# Editing a minibinder against CheW

The target is the bacterial chemotaxis protein CheW: MTDQTPKEQEAAPAAGMEETAAESVHDRMTEVMGFKLGEEEYAIDIMRIKEITPFFELTPIPRAPSYILGILSLRGNIVPIFDIKKKMGLPLTEITGKTRIIVLKNDDEQVGVLVDAITSAAQIPEKSIEPPPPMIKGLEAEYITGIGQYRGRMMIIMNIDEIIKME

The starting binder is: NRIARIVKKMIKKLAKDDEVLFNILVNLYIAAARGESITSPAYVEVIKEALEYFEENGITAEDFDDEEKELIEIFKEIAEEADKNQ

Structure prediction before any mutation:
């Protein structure tokens, strides 16, 4: 008897509060888009994503930081593309037919991040998201919002604001 | 979200070996999941792109279940209305 299912009405309130528990669970899901960097699965809050595009040749930016791969013209907007593996010190991988650029909403700006593949959308209960350990898979905790589980797979939920922060 | 669920089903069924269709349907899913108005210009653009891809690649009503057919008809109505208003 080591498993208390945390998603049940474990702290079920008195009868006058039953509606709150059911509706609160429904209202506290985070929807994320999963993706691969190497062999590990990560995720970004879907509300931060504008669109996803296949990779195609980028225009280099002279004297840009090494983690800026270049720029992309997308619907008349100039979008800088981050190599987040370089930014986070992860091993580099080759560009393939599955390589994608996730275009992010960042206030009035658009920024792209290069990923190795898109996996799946997932809805994850916020209460089930664990805080990040100090370091996981060589990735420092400031780059991570939390650790989620989806269909038995671990997803590292990224702190996208820290990742796309310019130095 | 019913639209997002139906689109996710389309992705699994139709886009397994088609990277172009995969990208189109993923963007359709993102727009639906974010709760954008289905008549917003960006959402309409992706709807039109999906419909055009289906037509050009021989993806027809026989490839869709009843829910998907219903959604496709809604998408067609939205695309037609957008064309009238330019």
């Amino acid at each position: 008897m080591t498993d208390q299912t945390p998603k049940e009405q474990e702290a079920a309130p008195a009868a006058g509060m039953e509606e709150t528990a059911a509706e609160s669970v429904h209202d506290r899901m985070t929807e994320v888009m999963g993706f691969k960097l190497g062999e590990e699965e990560y995720a970004i809050d879907i509300m931060r994503i504008k669109e996803i595009t296949p990779f195609f040749e980028l225009t280099p930016i002279p004297r840009a930081p090494s983690y800026i791969l270049g720029i992309l013209s997308l619907r008349g907007n100039i979008v800088p593309i981050f190599d987040i593996k370089k930014k986070m010190g992860l091993p580099l991988t080759e560009i393939t037919g599955k390589t994608r650029i996730i275009v992010l909403k960042n206030d009035d700006e658009q920024v792209g991040v290069l990923v190795d593949a898109i996996t799946s959308a997932a809805q994850i209960p916020e209460k089930s998201i664990e805080p990040p350990p100090p370091m996981i898979k060589g990735l420092e905790a400031e780059y991570i919002t939390g650790i989620g589980q989806y269909r038995g797979r671990m997803m590292i939920i990224m702190n996208i604001d820290e990742i796309i922060k310019m130095e | 979200n019913r639209i997002a669920r139906i689109v996710k089903k389309m992705i699994k069924k139709l886009a397994k070996d088609d990277e172009v269709l995969f990208n189109i349907l993923v963007n359709l899913y993102i727009a639906a999941a974010r709760g954008e108005s289905i008549t917003s210009p960006a959402y309409v653009e992706v709807i039109k792109e999906a419909l055009e891809y289906f037509e050009e690649n021989g993806i027809t009503a026989e490839d869709f279940d009843d829910e998907e057919k219903e959604l496709i008809e809604i998408f067609k109505e939205i695309a037609e209305e957008a064309d009238k208003n330019q």

All structures and outcomes here are a model's predictions, plausible but untested by experiment.

## 1. A33S

Is A33S, in the binder's second helix, enhancing, neutral or detrimental to predicted affinity? Detrimental. Ala33 rests against the target's Ile46, whereas serine trades that contact for a hydrogen bond to the target's Glu31. The polar bond apparently fails to repay the lost nonpolar contact, and the starting design remains our best so far, the incumbent.

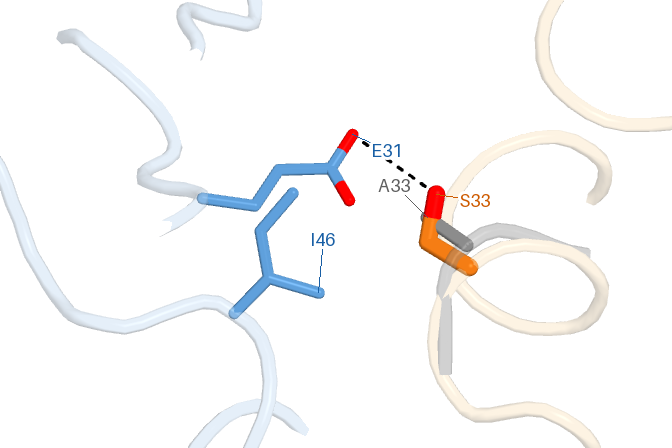
A33S is shown with the old side chain gray, the new one orange, and target residues Glu31 and Ile46 blue. These views use one predicted model apiece and draw its polar contacts as dashes; a bond that most other predictions lack is treated as absent in the text.

## 2. Y29V/E45Q

Does Y29V/E45Q favour or disfavour binding? It strongly disfavours predicted binding, leaving no reliable pose. The binder's Tyr29 hydrogen-bonds to CheW's Glu31 and touches its Ile46 and Ala121, while Glu45, in the binder's third helix, forms a salt bridge with CheW's Arg75. Valine cannot make that hydrogen bond and glutamine lacks the charge, so either edit could be responsible.

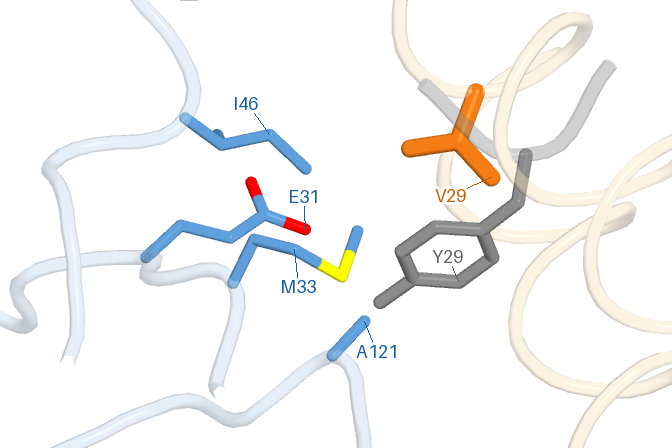
Y29V is shown beside target residues Glu31, Met33, Ile46 and Ala121.

## 3. K8Y/R34Y

Would you expect K8Y/R34Y to help the binder engage CheW? No, it should hinder engagement severely, and no convincing complex emerges. Lys8, in the binder's first helix, hydrogen-bonds to the target's Tyr150 and Ala121 backbone. Arg34, in the second, bonds to the target's backbone at Ile49 and Lys50. Rigid rings may be poor substitutes for these long, flexible donors, though the two effects cannot be separated.

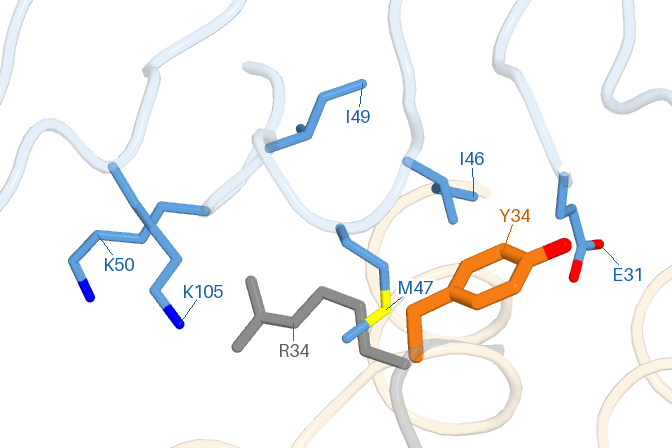
R34Y is laid onto the earlier design's pose, near target residues Ile46, Met47, Ile49 and Lys50.

## 4. E19Y/A33K

How would you classify the effect of E19Y/A33K on modelled affinity? Highly detrimental, with no trustworthy placement of the binder. Glu19, in the second helix, forms salt bridges with the target's Lys98 and Arg100, which neutral tyrosine cannot keep. Lysine also puts a long, charged chain where alanine met the target's Ile46. Both changes are plausible causes.

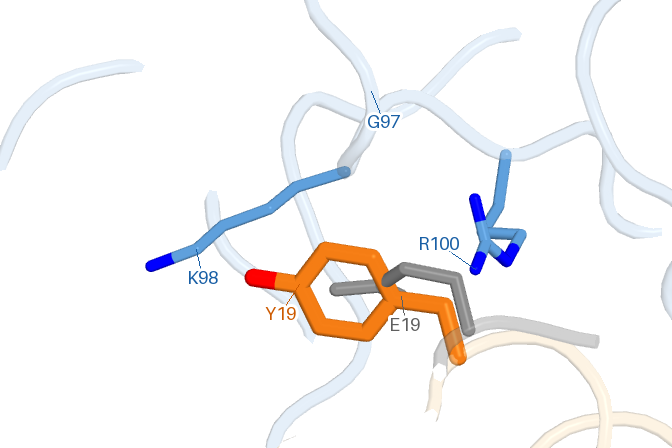
E19Y is shown with target residues Gly97, Lys98 and Arg100.

## 5. Y29H

Is binding favoured or disfavoured by Y29H? Favoured, the model predicts. Histidine keeps the hydrogen bond to the target's Glu31 and the contact with its Ala121, but gives up tyrosine's packing against Glu31 and Ile46. A compact polar ring may supply the bond more comfortably, although the contacts alone do not explain the gain. This variant becomes the incumbent.

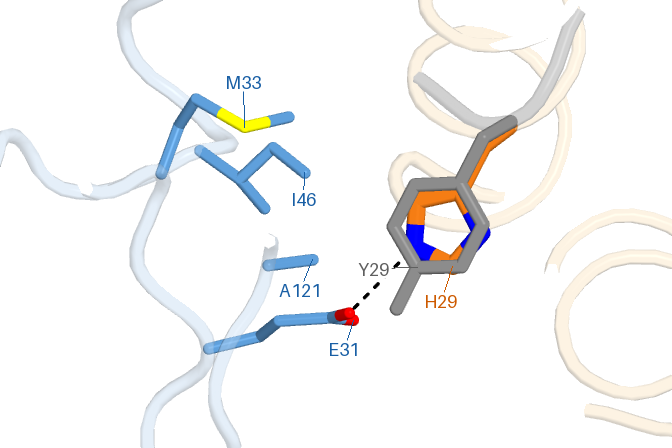
Y29H is shown among target residues Glu31, Met33, Ile46 and Ala121.

## 6. R34M

Should R34M help engagement? No, it should hinder it greatly, and the model finds no dependable pose. In the incumbent, Arg34 lies against CheW's Met47 and hydrogen-bonds to its Ile49 backbone. Methionine offers nonpolar surface and removes a positive charge near CheW's Lys105, but its side chain donates no hydrogen bond. That bond seems to matter more than relieving the repulsion.

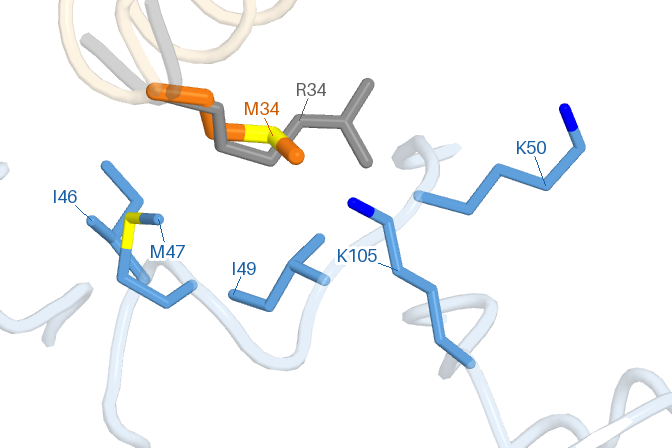
R34M is shown with target residues Ile46, Met47, Ile49, Lys50 and Lys105.

## 7. A33K/E45L

Is A33K/E45L enhancing, neutral or detrimental? Very detrimental to computed affinity, with the bound arrangement left uncertain. Lysine again replaces the small side chain facing the target's Ile46, and leucine cannot pair with the target's Arg75 as glutamate does. Crowding, the missing salt bridge or both could account for this.

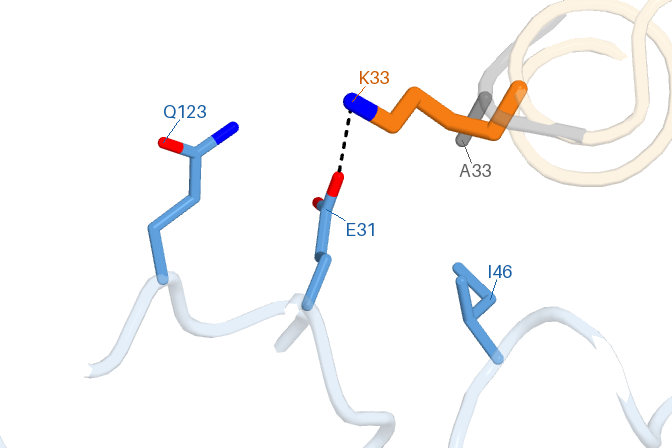
A33K is shown near target residues Glu31, Ile46 and Gln123.

## 8. E19A/N27D

Does E19A/N27D work for or against binding? Heavily against it in the prediction, which yields no credible pose. Alanine removes the charge that pairs with CheW's Lys98 and Arg100. Asn27, in the binder's second helix, hydrogen-bonds to CheW's Ile52 backbone and sits against its Glu51. Aspartate lacks the amide donor and might be repelled by that glutamate, but neither edit is tested alone.

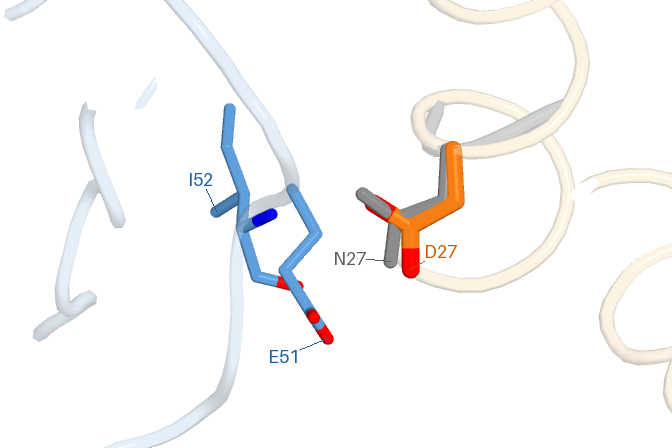
N27D is laid onto the earlier design's pose, beside target residues Glu51 and Ile52.

## 9. A33K/R34L

Would A33K/R34L help the binder engage its target? No, engagement should suffer badly, and the binder cannot be placed with confidence. Leucine cannot reproduce arginine's bond to the target's Ile49 backbone, and lysine may crowd its Ile46. Moving the positive charge one position earlier evidently does not make up for losing the binder's Arg34.

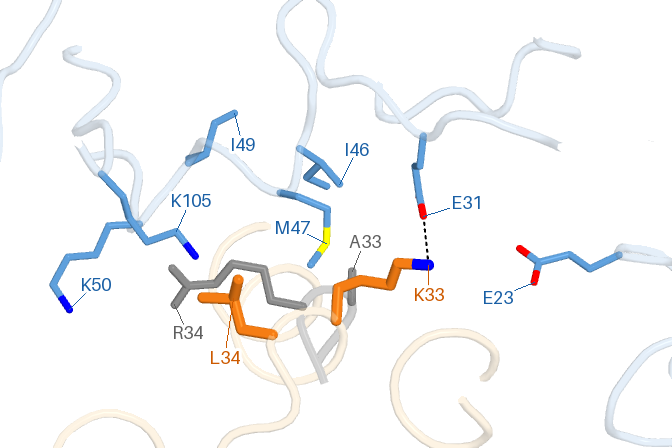
A33K/R34L is shown with target residues including Glu31, Ile46, Met47 and Ile49.

## 10. N23V

How should we class N23V, in the second helix? Detrimental to predicted affinity. Asn23 hydrogen-bonds to the target's Arg100 and Ile52 backbone while touching its Pro54. Valine keeps only the proline contact, so it appears to surrender polar bonds without reaching any new partner. The incumbent still carries Y29H alone.

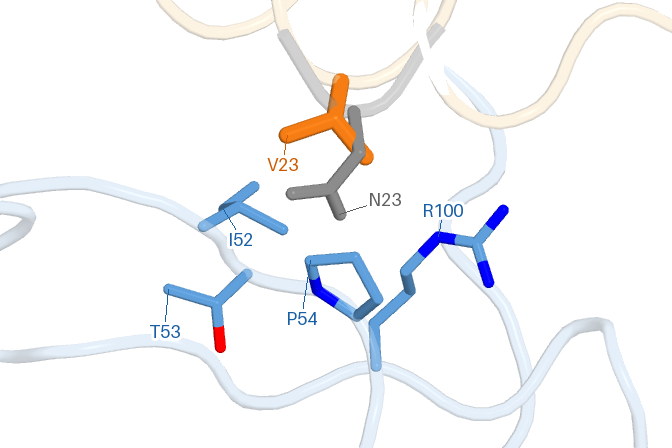
N23V is shown with target residues Ile52, Thr53, Pro54 and Arg100.

## 11. H29F

Does H29F favour or disfavour binding? It sharply disfavours modelled binding, and no reliable complex results. Phenylalanine is aromatic but cannot hydrogen-bond to CheW's Glu31. Tyrosine and histidine both make that bond and support a pose, whereas the phenylalanine and valine variants lose the pose, suggesting that the polar group is what counts.

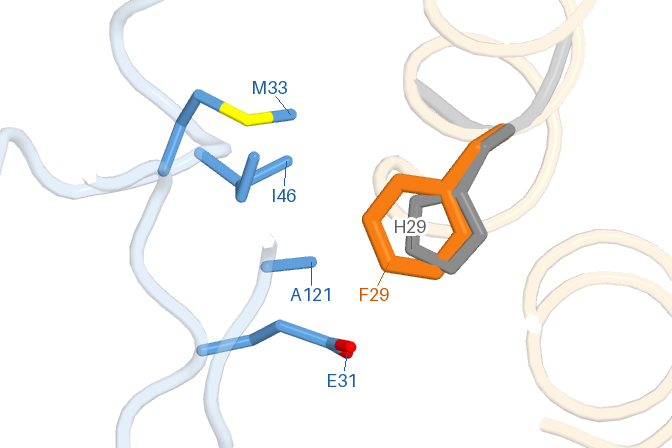
H29F is shown beside target residues Glu31, Met33, Ile46 and Ala121.

## 12. F22D/V26E

Do you expect F22D/V26E to aid engagement? No, it should be a major hindrance, with no clear docking position. On the binder's second helix, Phe22 leans on the target's Ile118, and Val26 just grazes its Met33 and Ile52. Burying carboxylates against this nonpolar surface is probably costly, though we cannot apportion the damage between the edits.

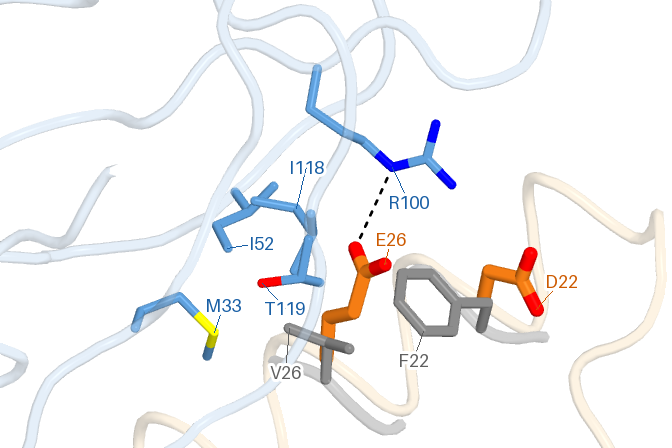
F22D/V26E is shown with target residues Met33, Ile52, Arg100, Ile118 and Thr119.

## 13. E19D/N23L

Is E19D/N23L enhancing, neutral or detrimental to predicted affinity? Enhancing. The shorter Asp19 keeps the salt bridge with CheW's Lys98 but loses the one with its Arg100. Leu23 gives up asparagine's hydrogen bonds and instead nestles against CheW's Ile52, Thr53, Pro54 and Arg100. Leucine reaches farther than valine, so broader packing may now repay the lost bonds, although neither edit can be credited alone. Both join the incumbent.

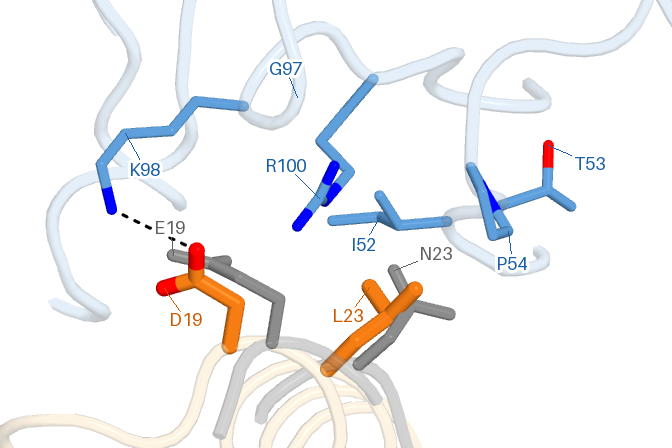
E19D/N23L is shown with target residues Ile52, Thr53, Pro54, Lys98 and Arg100.

## 14. K8G/L23F

Is binding favoured or disfavoured by K8G/L23F? Strongly disfavoured, according to the model, which settles on no firm pose. Glycine removes the side chain that bonds to the target's Ala121 and Tyr150, and may loosen the helix. Phenylalanine may be too bulky for leucine's place beside the target's Pro54. Either could explain the loss.

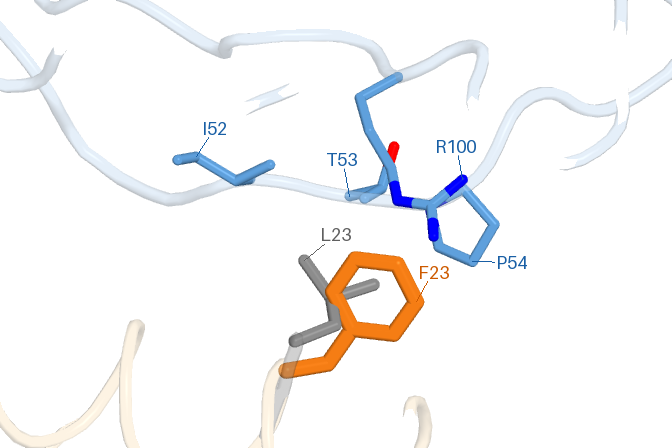
L23F is shown against target residues Ile52, Thr53, Pro54 and Arg100.

## 15. K9R/V26T

Would you expect K9R/V26T to help the binder engage CheW? Yes, it should help. Position 9, in the first helix, makes no lasting target contact as lysine or arginine. Threonine, similar to valine in shape, preserves the contact with CheW's Met33, while the binder's His29 loses touch with CheW's Ala121. These contacts do not explain the improvement. Both edits are kept.

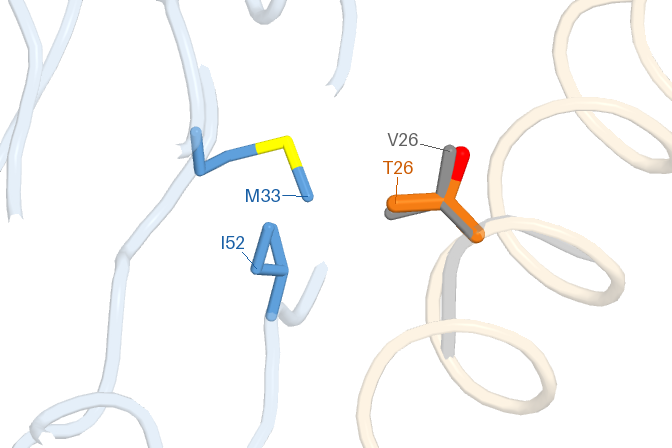
V26T is shown near target residues Met33 and Ile52, with the old binder laid onto the new pose.

## What CheW wants from a binder

The best design overall carries K9R/E19D/N23L/V26T/Y29H and is predicted to be far better than the start, with a confidently modelled interface: NRIARIVKRMIKKLAKDDDVLFLILTNLHIAAARGESITSPAYVEVIKEALEYFEENGITAEDFDDEEKELIEIFKEIAEEADKNQ

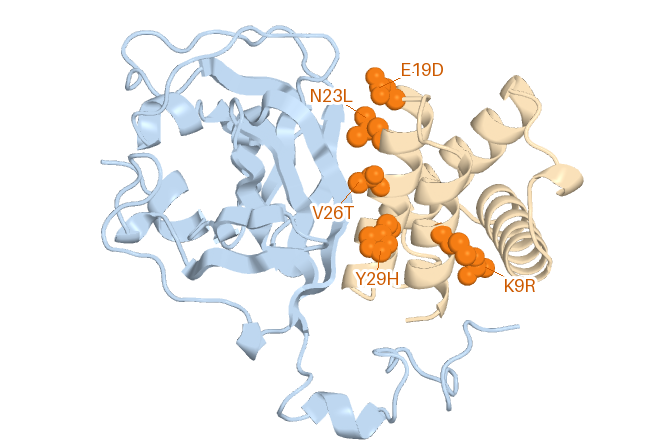
The final complex has the target in pale blue and the binder in pale orange, with side chains that differ from the start as orange spheres.

The predictions favour an interface carried mainly by the binder's second helix, with a largely nonpolar centre. Phe22 meets the target's Ile118, and Ile30, never edited, lies among its Met33, Ile46, Ile49 and Ile52. Position 23 appears to suit leucine's reach, position 26 a small uncharged side chain, and position 33 alanine.

Around that centre, they favour specific polar partners: histidine at 29 for CheW's Glu31, and Lys8, Asn27 and Arg34 for its backbone at Ala121, Ile52 and Ile49, respectively. Acidic side chains at binder positions 19 and 45 complement CheW's Lys98 and Arg75. Single edits support the choices at 29, 33 and 34, while the others rest on paired edits and modelled contacts.

The clearest changes to avoid are nonpolar replacements at 29 or 34, followed by serine at 33 and valine at 23. Less directly, the predictions also discourage lysine at 33, phenylalanine at 23, acids at 22, 26 or 27, and removing Lys8 or the negative charges at 19 and 45.